Redesigning a nanobody against molybdenum cofactor guanylyltransferase

The target is molybdenum cofactor guanylyltransferase from Sphingomonadales: MDKITATAIIAGGKGRRAGGNKAGLILAGKTLFDHAAALARGYTDRLLLVVRDDSADMAVCDMERIYDCEGINGPLAGIAAALDWGNANGCTHILALACDTPFLPADLLTGLYAADDGRSAVFAQYDDRLQPLASLWPVSAQAQLPAYISSGKMSVIGFGEHIGLIGAAWPQTAVNPFFNINDADDLFQAEQMFMLHLRNESG

The starting nanobody, numbered sequentially along its chain: QVQLQESGGGLVQPGGSLRLSCAASGTSFGLYLMGWYRQAPGKERELVASIIGFDATIYAESVEGRFTISRDNVKNTLYLQMNSLKPEDTAMYYCRDLYTDSWGQGTQVTVSS

Predicted starting complex, target first:
Amino acid sequence: MDKITATAIIAGGKGRRAGGNKAGLILAGKTLFDHAAALARGYTDRLLLVVRDDSADMAVCDMERIYDCEGINGPLAGIAAALDWGNANGCTHILALACDTPFLPADLLTGLYAADDGRSAVFAQYDDRLQPLASLWPVSAQAQLPAYISSGKMSVIGFGEHIGLIGAAWPQTAVNPFFNINDADDLFQAEQMFMLHLRNESG
Amino acid sequence: QVQLQESGGGLVQPGGSLRLSCAASGTSFGLYLMGWYRQAPGKERELVASIIGFDATIYAESVEGRFTISRDNVKNTLYLQMNSLKPEDTAMYYCRDLYTDSWGQGTQVTVSS
């Protein structure tokens, strides 16, 4: 069966995870959201923007805007909404992305596909750490969500474990392709990666 | 690992243009985190331009408005279009894949009157 994947940008909570409105932080002249949108366009043709409400933070007309599922907290609310949409729109899979990982590799989707068994959640893995918002989900996972939520858990990794979880590993490299930018300090660190002069500090 | 091959350097008069190419092979990461750097005789290697993700770019202040970095995903090739060249642009130009910290061998650009 051919894979039909939509990419869902999970915009995150409105409570301003560390550092306030991080989707609006500017890296190389573009907001972190703009970086995420550009990556998503490179991965699939079907694009979803998952938000909690109609906040004006991310007005993008070339993505289908959908809303976090009620009764679920955190990023799982967005994944649940994307799975719902994917089932209703003939997808086989959802690729879930965050707004805070601008260095994601071009081969993310192909790497996750290589590990896909058709029923498990496939998480990118780097340096033995799972990347829950660089993950591929079969839309069939929607059916298992009520049982998982009724257990009182709402974590993305926990849901992956509930349905079956596969880690797809990327090799360790000089730049972490899954580096998170959560605040201005992370942004400064990200900018330093390009500047050789900063790497010549006294050691 | 990643192999990078620069080309397109040469001798050019001030005000002229050159287009550098960097053919990449052996990468599993694609050309999503790439840069052009240069090293003039007696100086440290410095950033000229880089591309982040799909289409975001950074330019050194000294080249902004004159140089343009771009990528051809089909040919797996990174480009640097250099216009309005100045003698100060004379350097060995290197392509870099930031994921693996891999460098090409460089291509010489010489701008002389």

Nothing here is measured in a lab: every structure is computed, and every effect is judged from the predicted interface.

What does S28K do in the nanobody's CDR1? Ser28 only grazes the target's Asp107. Predicted binding is unchanged, and the starting design remains the baseline. The lysine brushes target Asp107 and Pro171 without forming a salt bridge, so its charge seems to go unused. Elsewhere, the nanobody's Tyr99 loses its hydrogen bond to target Leu104, at no evident cost.

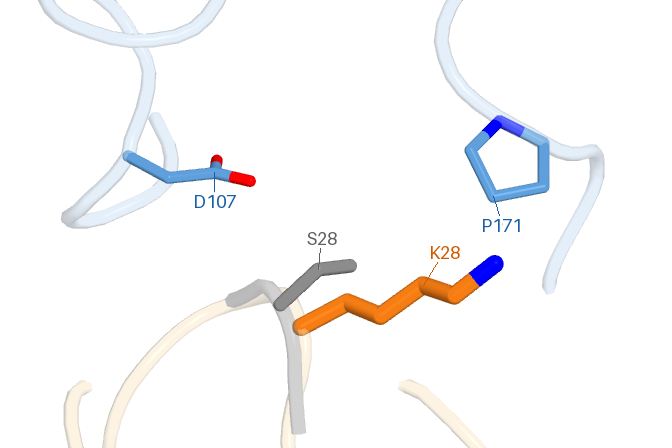
S28K beside target Asp107 and Pro171, with the old side chain gray, the new one orange and the target's residues blue. Each close-up shows one of several predicted models, with close polar atoms joined by dashes; the description keeps to bonds found in a majority of the models.

How do S50D and Y99L fare together? Ser50, in CDR2, rests against the target's Phe194. Tyr99, in CDR3, hydrogen-bonds to the backbone of target Phe103 and Leu104, lies against Phe103 and Pro177, and pairs its own backbone with Ala174 and Val175. The variant is predicted to bind worse and is dropped. Leu99 keeps the backbone pairing but has no hydroxyl to reach Phe103 and Leu104, while Asp50 hardly meets Phe194. The nanobody's Phe29 also loses its backbone bond to target Ala106. The missing hydroxyl or a charge beside a hydrophobic ring could each be responsible.

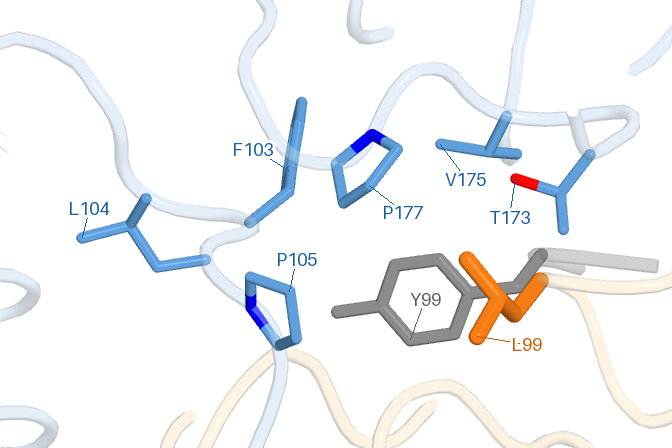
Y99L among target Phe103, Leu104, Pro105, Thr173, Val175 and Pro177.

What about L33W with I52L? Leu33, in CDR1, touches the target's Phe103, Val175 and Phe194, and Ile52, in CDR2, touches His35, Phe103 and Phe194. This pair comes out far behind in the prediction and is discarded. No reliable placement emerges for the nanobody. Both residues sit on the same hydrophobic patch, where a bulky tryptophan or a differently branched side chain may spoil the fit.

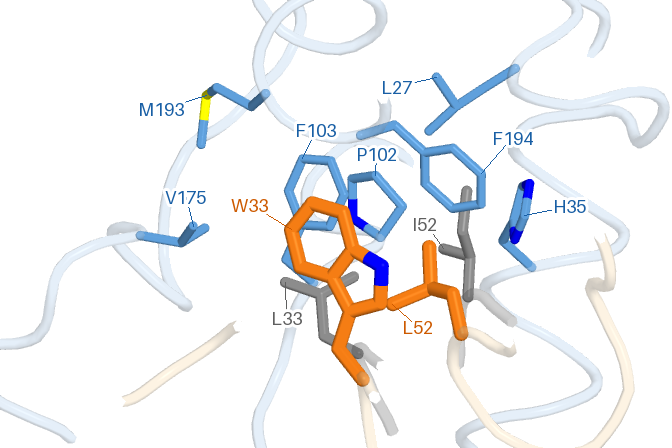
I52L and L33W near target His35, Phe103, Val175 and Phe194.

What happens with S28N and A56Q? Ser28 has just its light contact with target Asp107, while Ala56, in CDR2, leans on target Lys30. Computed binding goes down sharply, so neither is kept. The complex is too uncertain to show new contacts. Since position 28 accepts lysine, crowding by Gln56 is a reasonable suspicion, though an untested one.

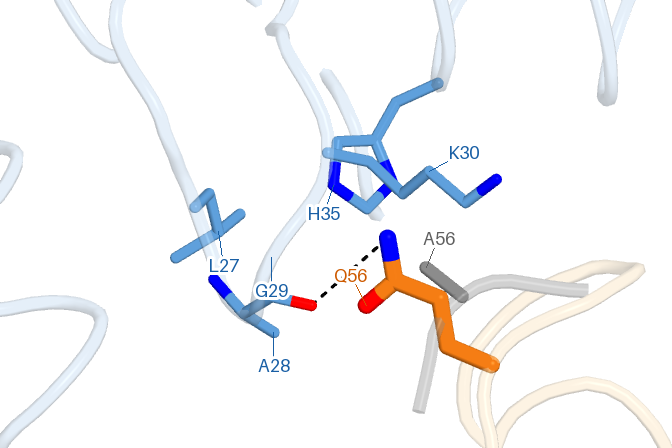
A56Q near target Leu27, Ala28, Gly29, Lys30 and His35.

How does S50Y compare with the baseline? The small Ser50 side chain meets the target's Phe194. Predicted binding is about the same, and serine stays. Tyr50 also rests on Phe194. The nanobody's Leu98 gains target Val175 and Met193, while its Tyr37 and Leu47 lose target Leu196 and Met195, respectively. There seems to be room for a ring here, with gains and losses roughly cancelling.

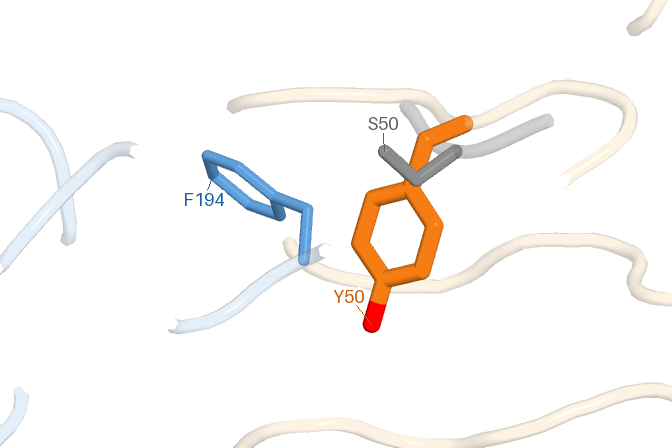
S50Y beside target Phe194.

What follows from R96E and Y99N in CDR3? Arg96 lightly touches the target's Met193 and Leu196, and Tyr99 bonds to the backbone of target Phe103 and Leu104. The variant is predicted to bind far worse and is set aside. It has no dependable bound arrangement. Asparagine is probably too short to replace tyrosine's bonds, but the charge reversal at 96 could matter as much.

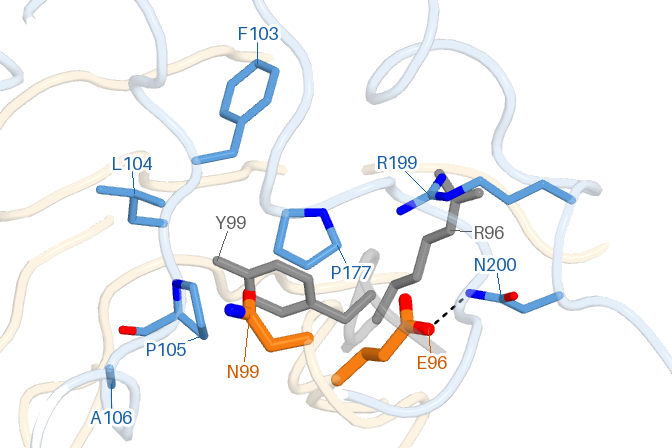
Y99N and R96E, with target Phe103, Leu104, Pro105, Pro177 and Arg199 among the residues drawn.

What does S28Y bring? The serine it replaces skims target Asp107. Computed binding holds level, leaving the baseline as it is. Tyrosine makes the same faint contact, which suggests that this position lies at the rim, where extra bulk finds little to hold.

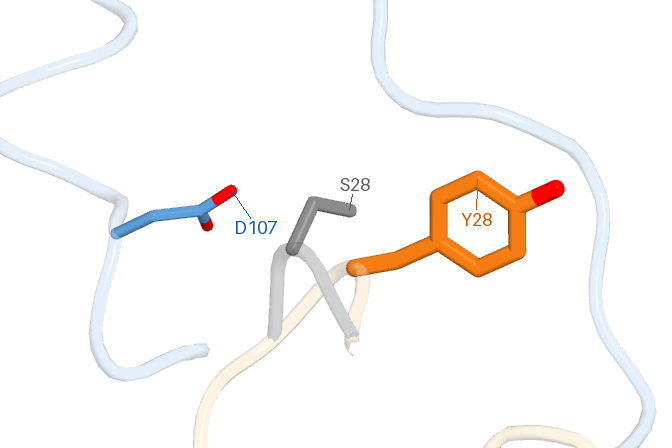
S28Y beside target Asp107.

How does CDR2 respond to F54G and T57I? Phe54 lies against Ala38 and Gly42 on a target helix, and Thr57 just reaches target Ala28. Predicted binding is improved, and this variant becomes the baseline. Gly54 only brushes target Ala38 and Leu39, and Ile57 is no more engaged than threonine was, so the contacts do not explain the gain. Glycine may let the loop turn more comfortably, but neither mutation is tested alone.

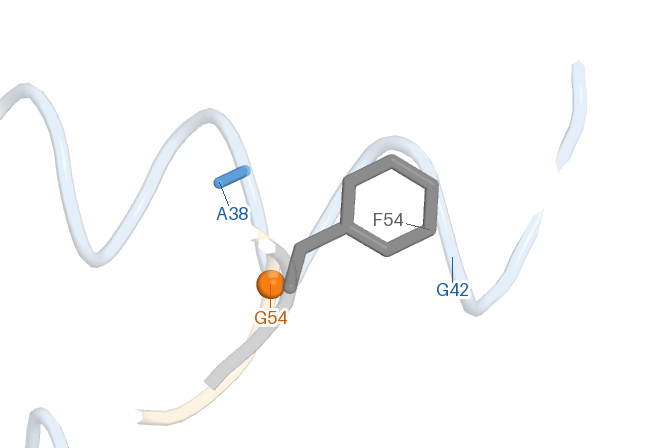
F54G beside target Ala38 and Gly42.

What is the effect of L98M with D101W? Both lie in CDR3, where Leu98 sits against the target's Phe194 and Asp101 grazes its Ala174. The prediction puts the variant far behind, and it is not carried forward. Its position on the target is uncertain. Flexible methionine may fit less snugly than leucine, or tryptophan may disturb this short loop.

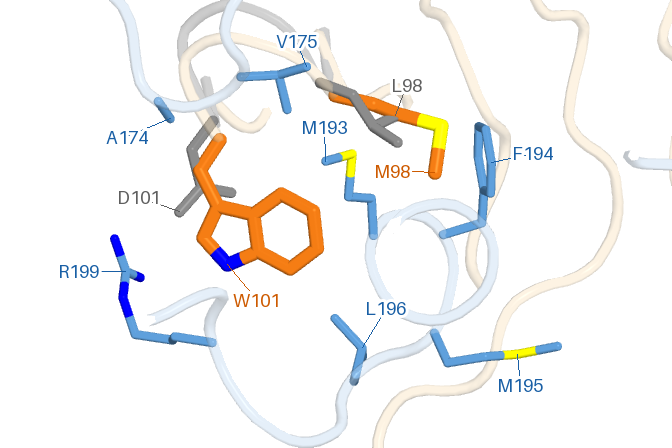
L98M and D101W, with the variant laid onto the earlier design's pose, near target Ala174, Val175, Met193 and Phe194.

How do R96K and Y99W perform? In this baseline, Arg96 hydrogen-bonds to the backbone of target Met193, and Tyr99 still bonds to target Phe103 and Leu104. Predicted binding is greatly reduced, so both original residues stay. Lys96 makes no consistent contact. Trp99 lies against target Pro105 and Pro177 but loses the bonds to Phe103, Leu104 and Val175, and the nanobody's Phe29 lets go of the target's Ala106 backbone. Keeping a positive charge and an aromatic ring is apparently not enough when the hydrogen-bonding groups change.

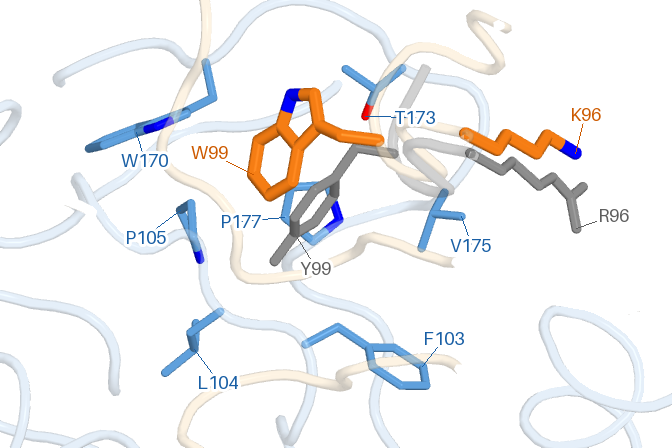
Y99W and R96K, with target Phe103, Leu104, Pro105, Val175 and Pro177 among the residues drawn.

What does D55W do by itself? Asp55, in CDR2, forms a salt bridge with the target's Lys30. Computed binding goes down steeply, and the aspartate is retained. Trp55 rests on target Ala38, and the bridge is gone. That small hydrophobic contact seems a poor exchange for the charge pair, though the added bulk may also hurt.

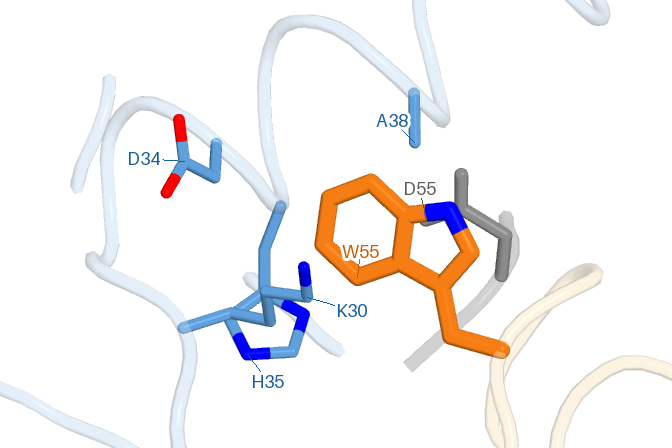
D55W near target Lys30, Asp34, His35 and Ala38.

And S50P? By now Ser50 makes only slight contact with target Phe194. The variant comes out ahead in the prediction and takes over as the baseline. Pro50 settles against Phe194. The nanobody's Ile52 gains target Leu27 and Pro102, its Ile57 takes over target Ala28 from Ile58, and its Ala56 leaves target Lys30. Because tyrosine reached Phe194 without benefit in the starting design, proline's advantage may lie in its compact shape and in how it positions CDR2.

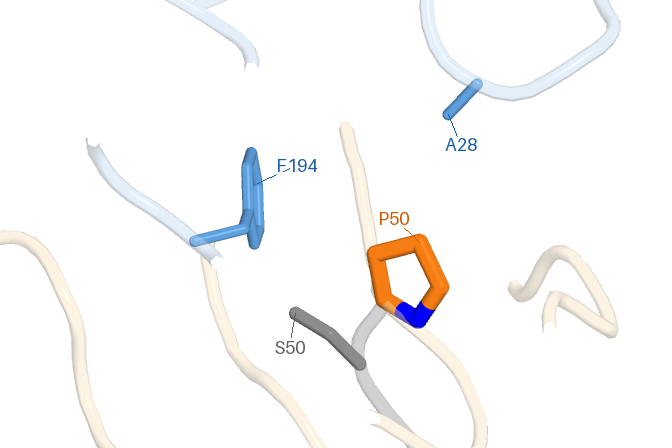
S50P with target Ala28 and Phe194.

Does L98F change the picture? Leu98 contacts the target's Met193 and Phe194. With phenylalanine the nanobody is predicted to bind much worse, so leucine stays. Phe98 keeps only Phe194. The nanobody's Pro50 loses that same residue, its Leu47 loses target Met195, and its Ile52 loses target Pro102. Although Ala56 and Ile58 regain their earlier contacts, the rigid ring probably pushes the hydrophobic core out of register.

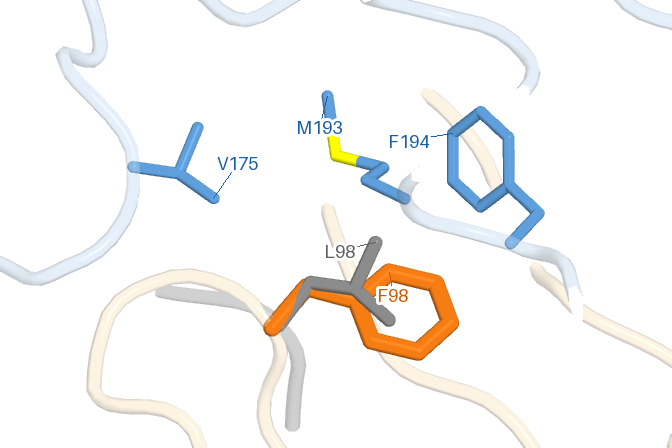
L98F beside target Val175, Met193 and Phe194.

What comes of F29L with I58Q? Phe29, in CDR1, touches the target's Pro105, Trp170 and Thr173 and forms a backbone bond with Ala106. Ile58, in CDR2, has no lasting contact. Computed binding goes up, making this the baseline. Leu29 keeps the backbone bond and lies against Pro105 and Pro177. Gln58 meets target Ala28 as the nanobody's Ile57 shifts to target Gly29, while its Leu33 loses target Phe194. Leucine may suit the prolines, and glutamine may suit a partly exposed edge, but their shares cannot be separated.

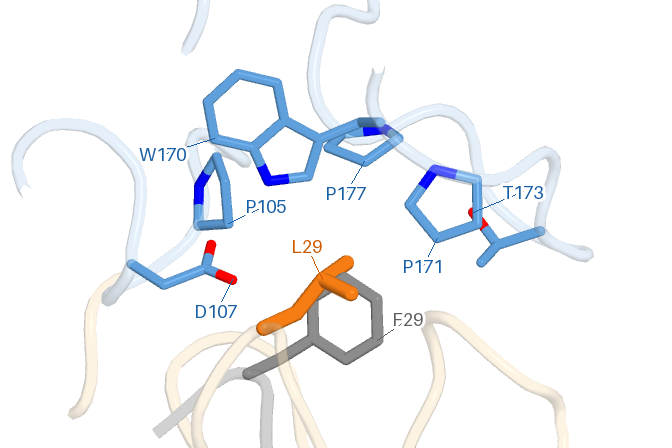
F29L among target Pro105, Asp107, Trp170, Pro171, Thr173 and Pro177.

How do S28I and T100D fare? Ser28 grazes target Asp107, and Thr100, in CDR3, lightly meets target Thr173 and Ala174. The variant falls far behind in the prediction and is dropped. Ile28 rests on Thr173, and Asp100 only brushes Ala174. The nanobody's Leu33 regains target Phe194, but its Tyr99 loses target Pro105 and its Ile57 loses target Gly29. These small shifts hardly explain so large a drop, although a second acid next to the nanobody's Asp101 might unsettle CDR3.

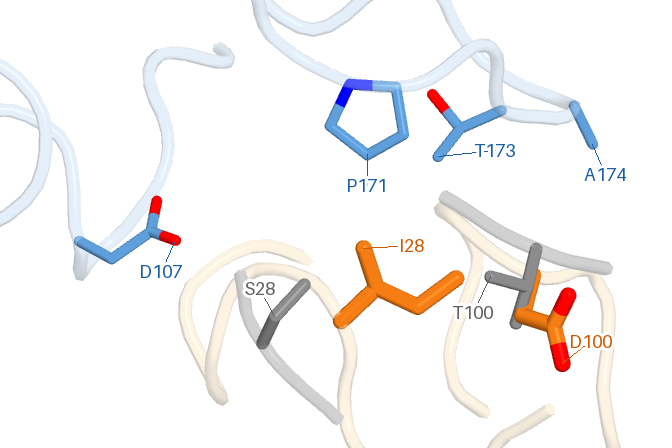
S28I and T100D near target Asp107, Pro171, Thr173 and Ala174.

Which design is best overall? It carries F29L, S50P, F54G, T57I and I58Q, has a confidently modelled interface, and is predicted to bind far better than the start.

Its sequence is: QVQLQESGGGLVQPGGSLRLSCAASGTSLGLYLMGWYRQAPGKERELVAPIIGGDAIQYAESVEGRFTISRDNVKNTLYLQMNSLKPEDTAMYYCRDLYTDSWGQGTQVTVSS

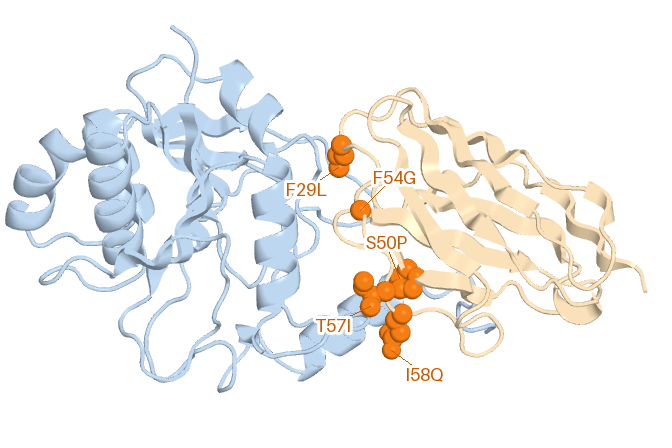
The whole final complex, with the target pale blue, the nanobody pale orange and the side chains that differ from the start as orange spheres.

What does this target want from a binder? The predictions favor closely fitted aliphatic side chains around its Phe103 and Phe194, supplied by the nanobody's Leu33, Pro50, Ile52 and Leu98. They also favor precise polar partners: Asp55 for target Lys30, Tyr99 for the backbone of target Phe103 and Leu104, and Arg96 for that of target Met193 and Phe194. The nanobody's framework contributes too, with Tyr37 bonding to the target's Phe194 backbone, Arg45 and Trp103 against target Leu196, and Glu44 paired with target Arg199.

At the edges, the predictions favor Gly54 with Ile57, and Leu29 with Gln58, each supported only as a pair. Position 28 offers little to gain. They argue against phenylalanine at 98 and against trading Asp55 for tryptophan. Enlarging Leu33 or replacing Arg96 or Tyr99 also looks risky, although those changes are tested only in combination.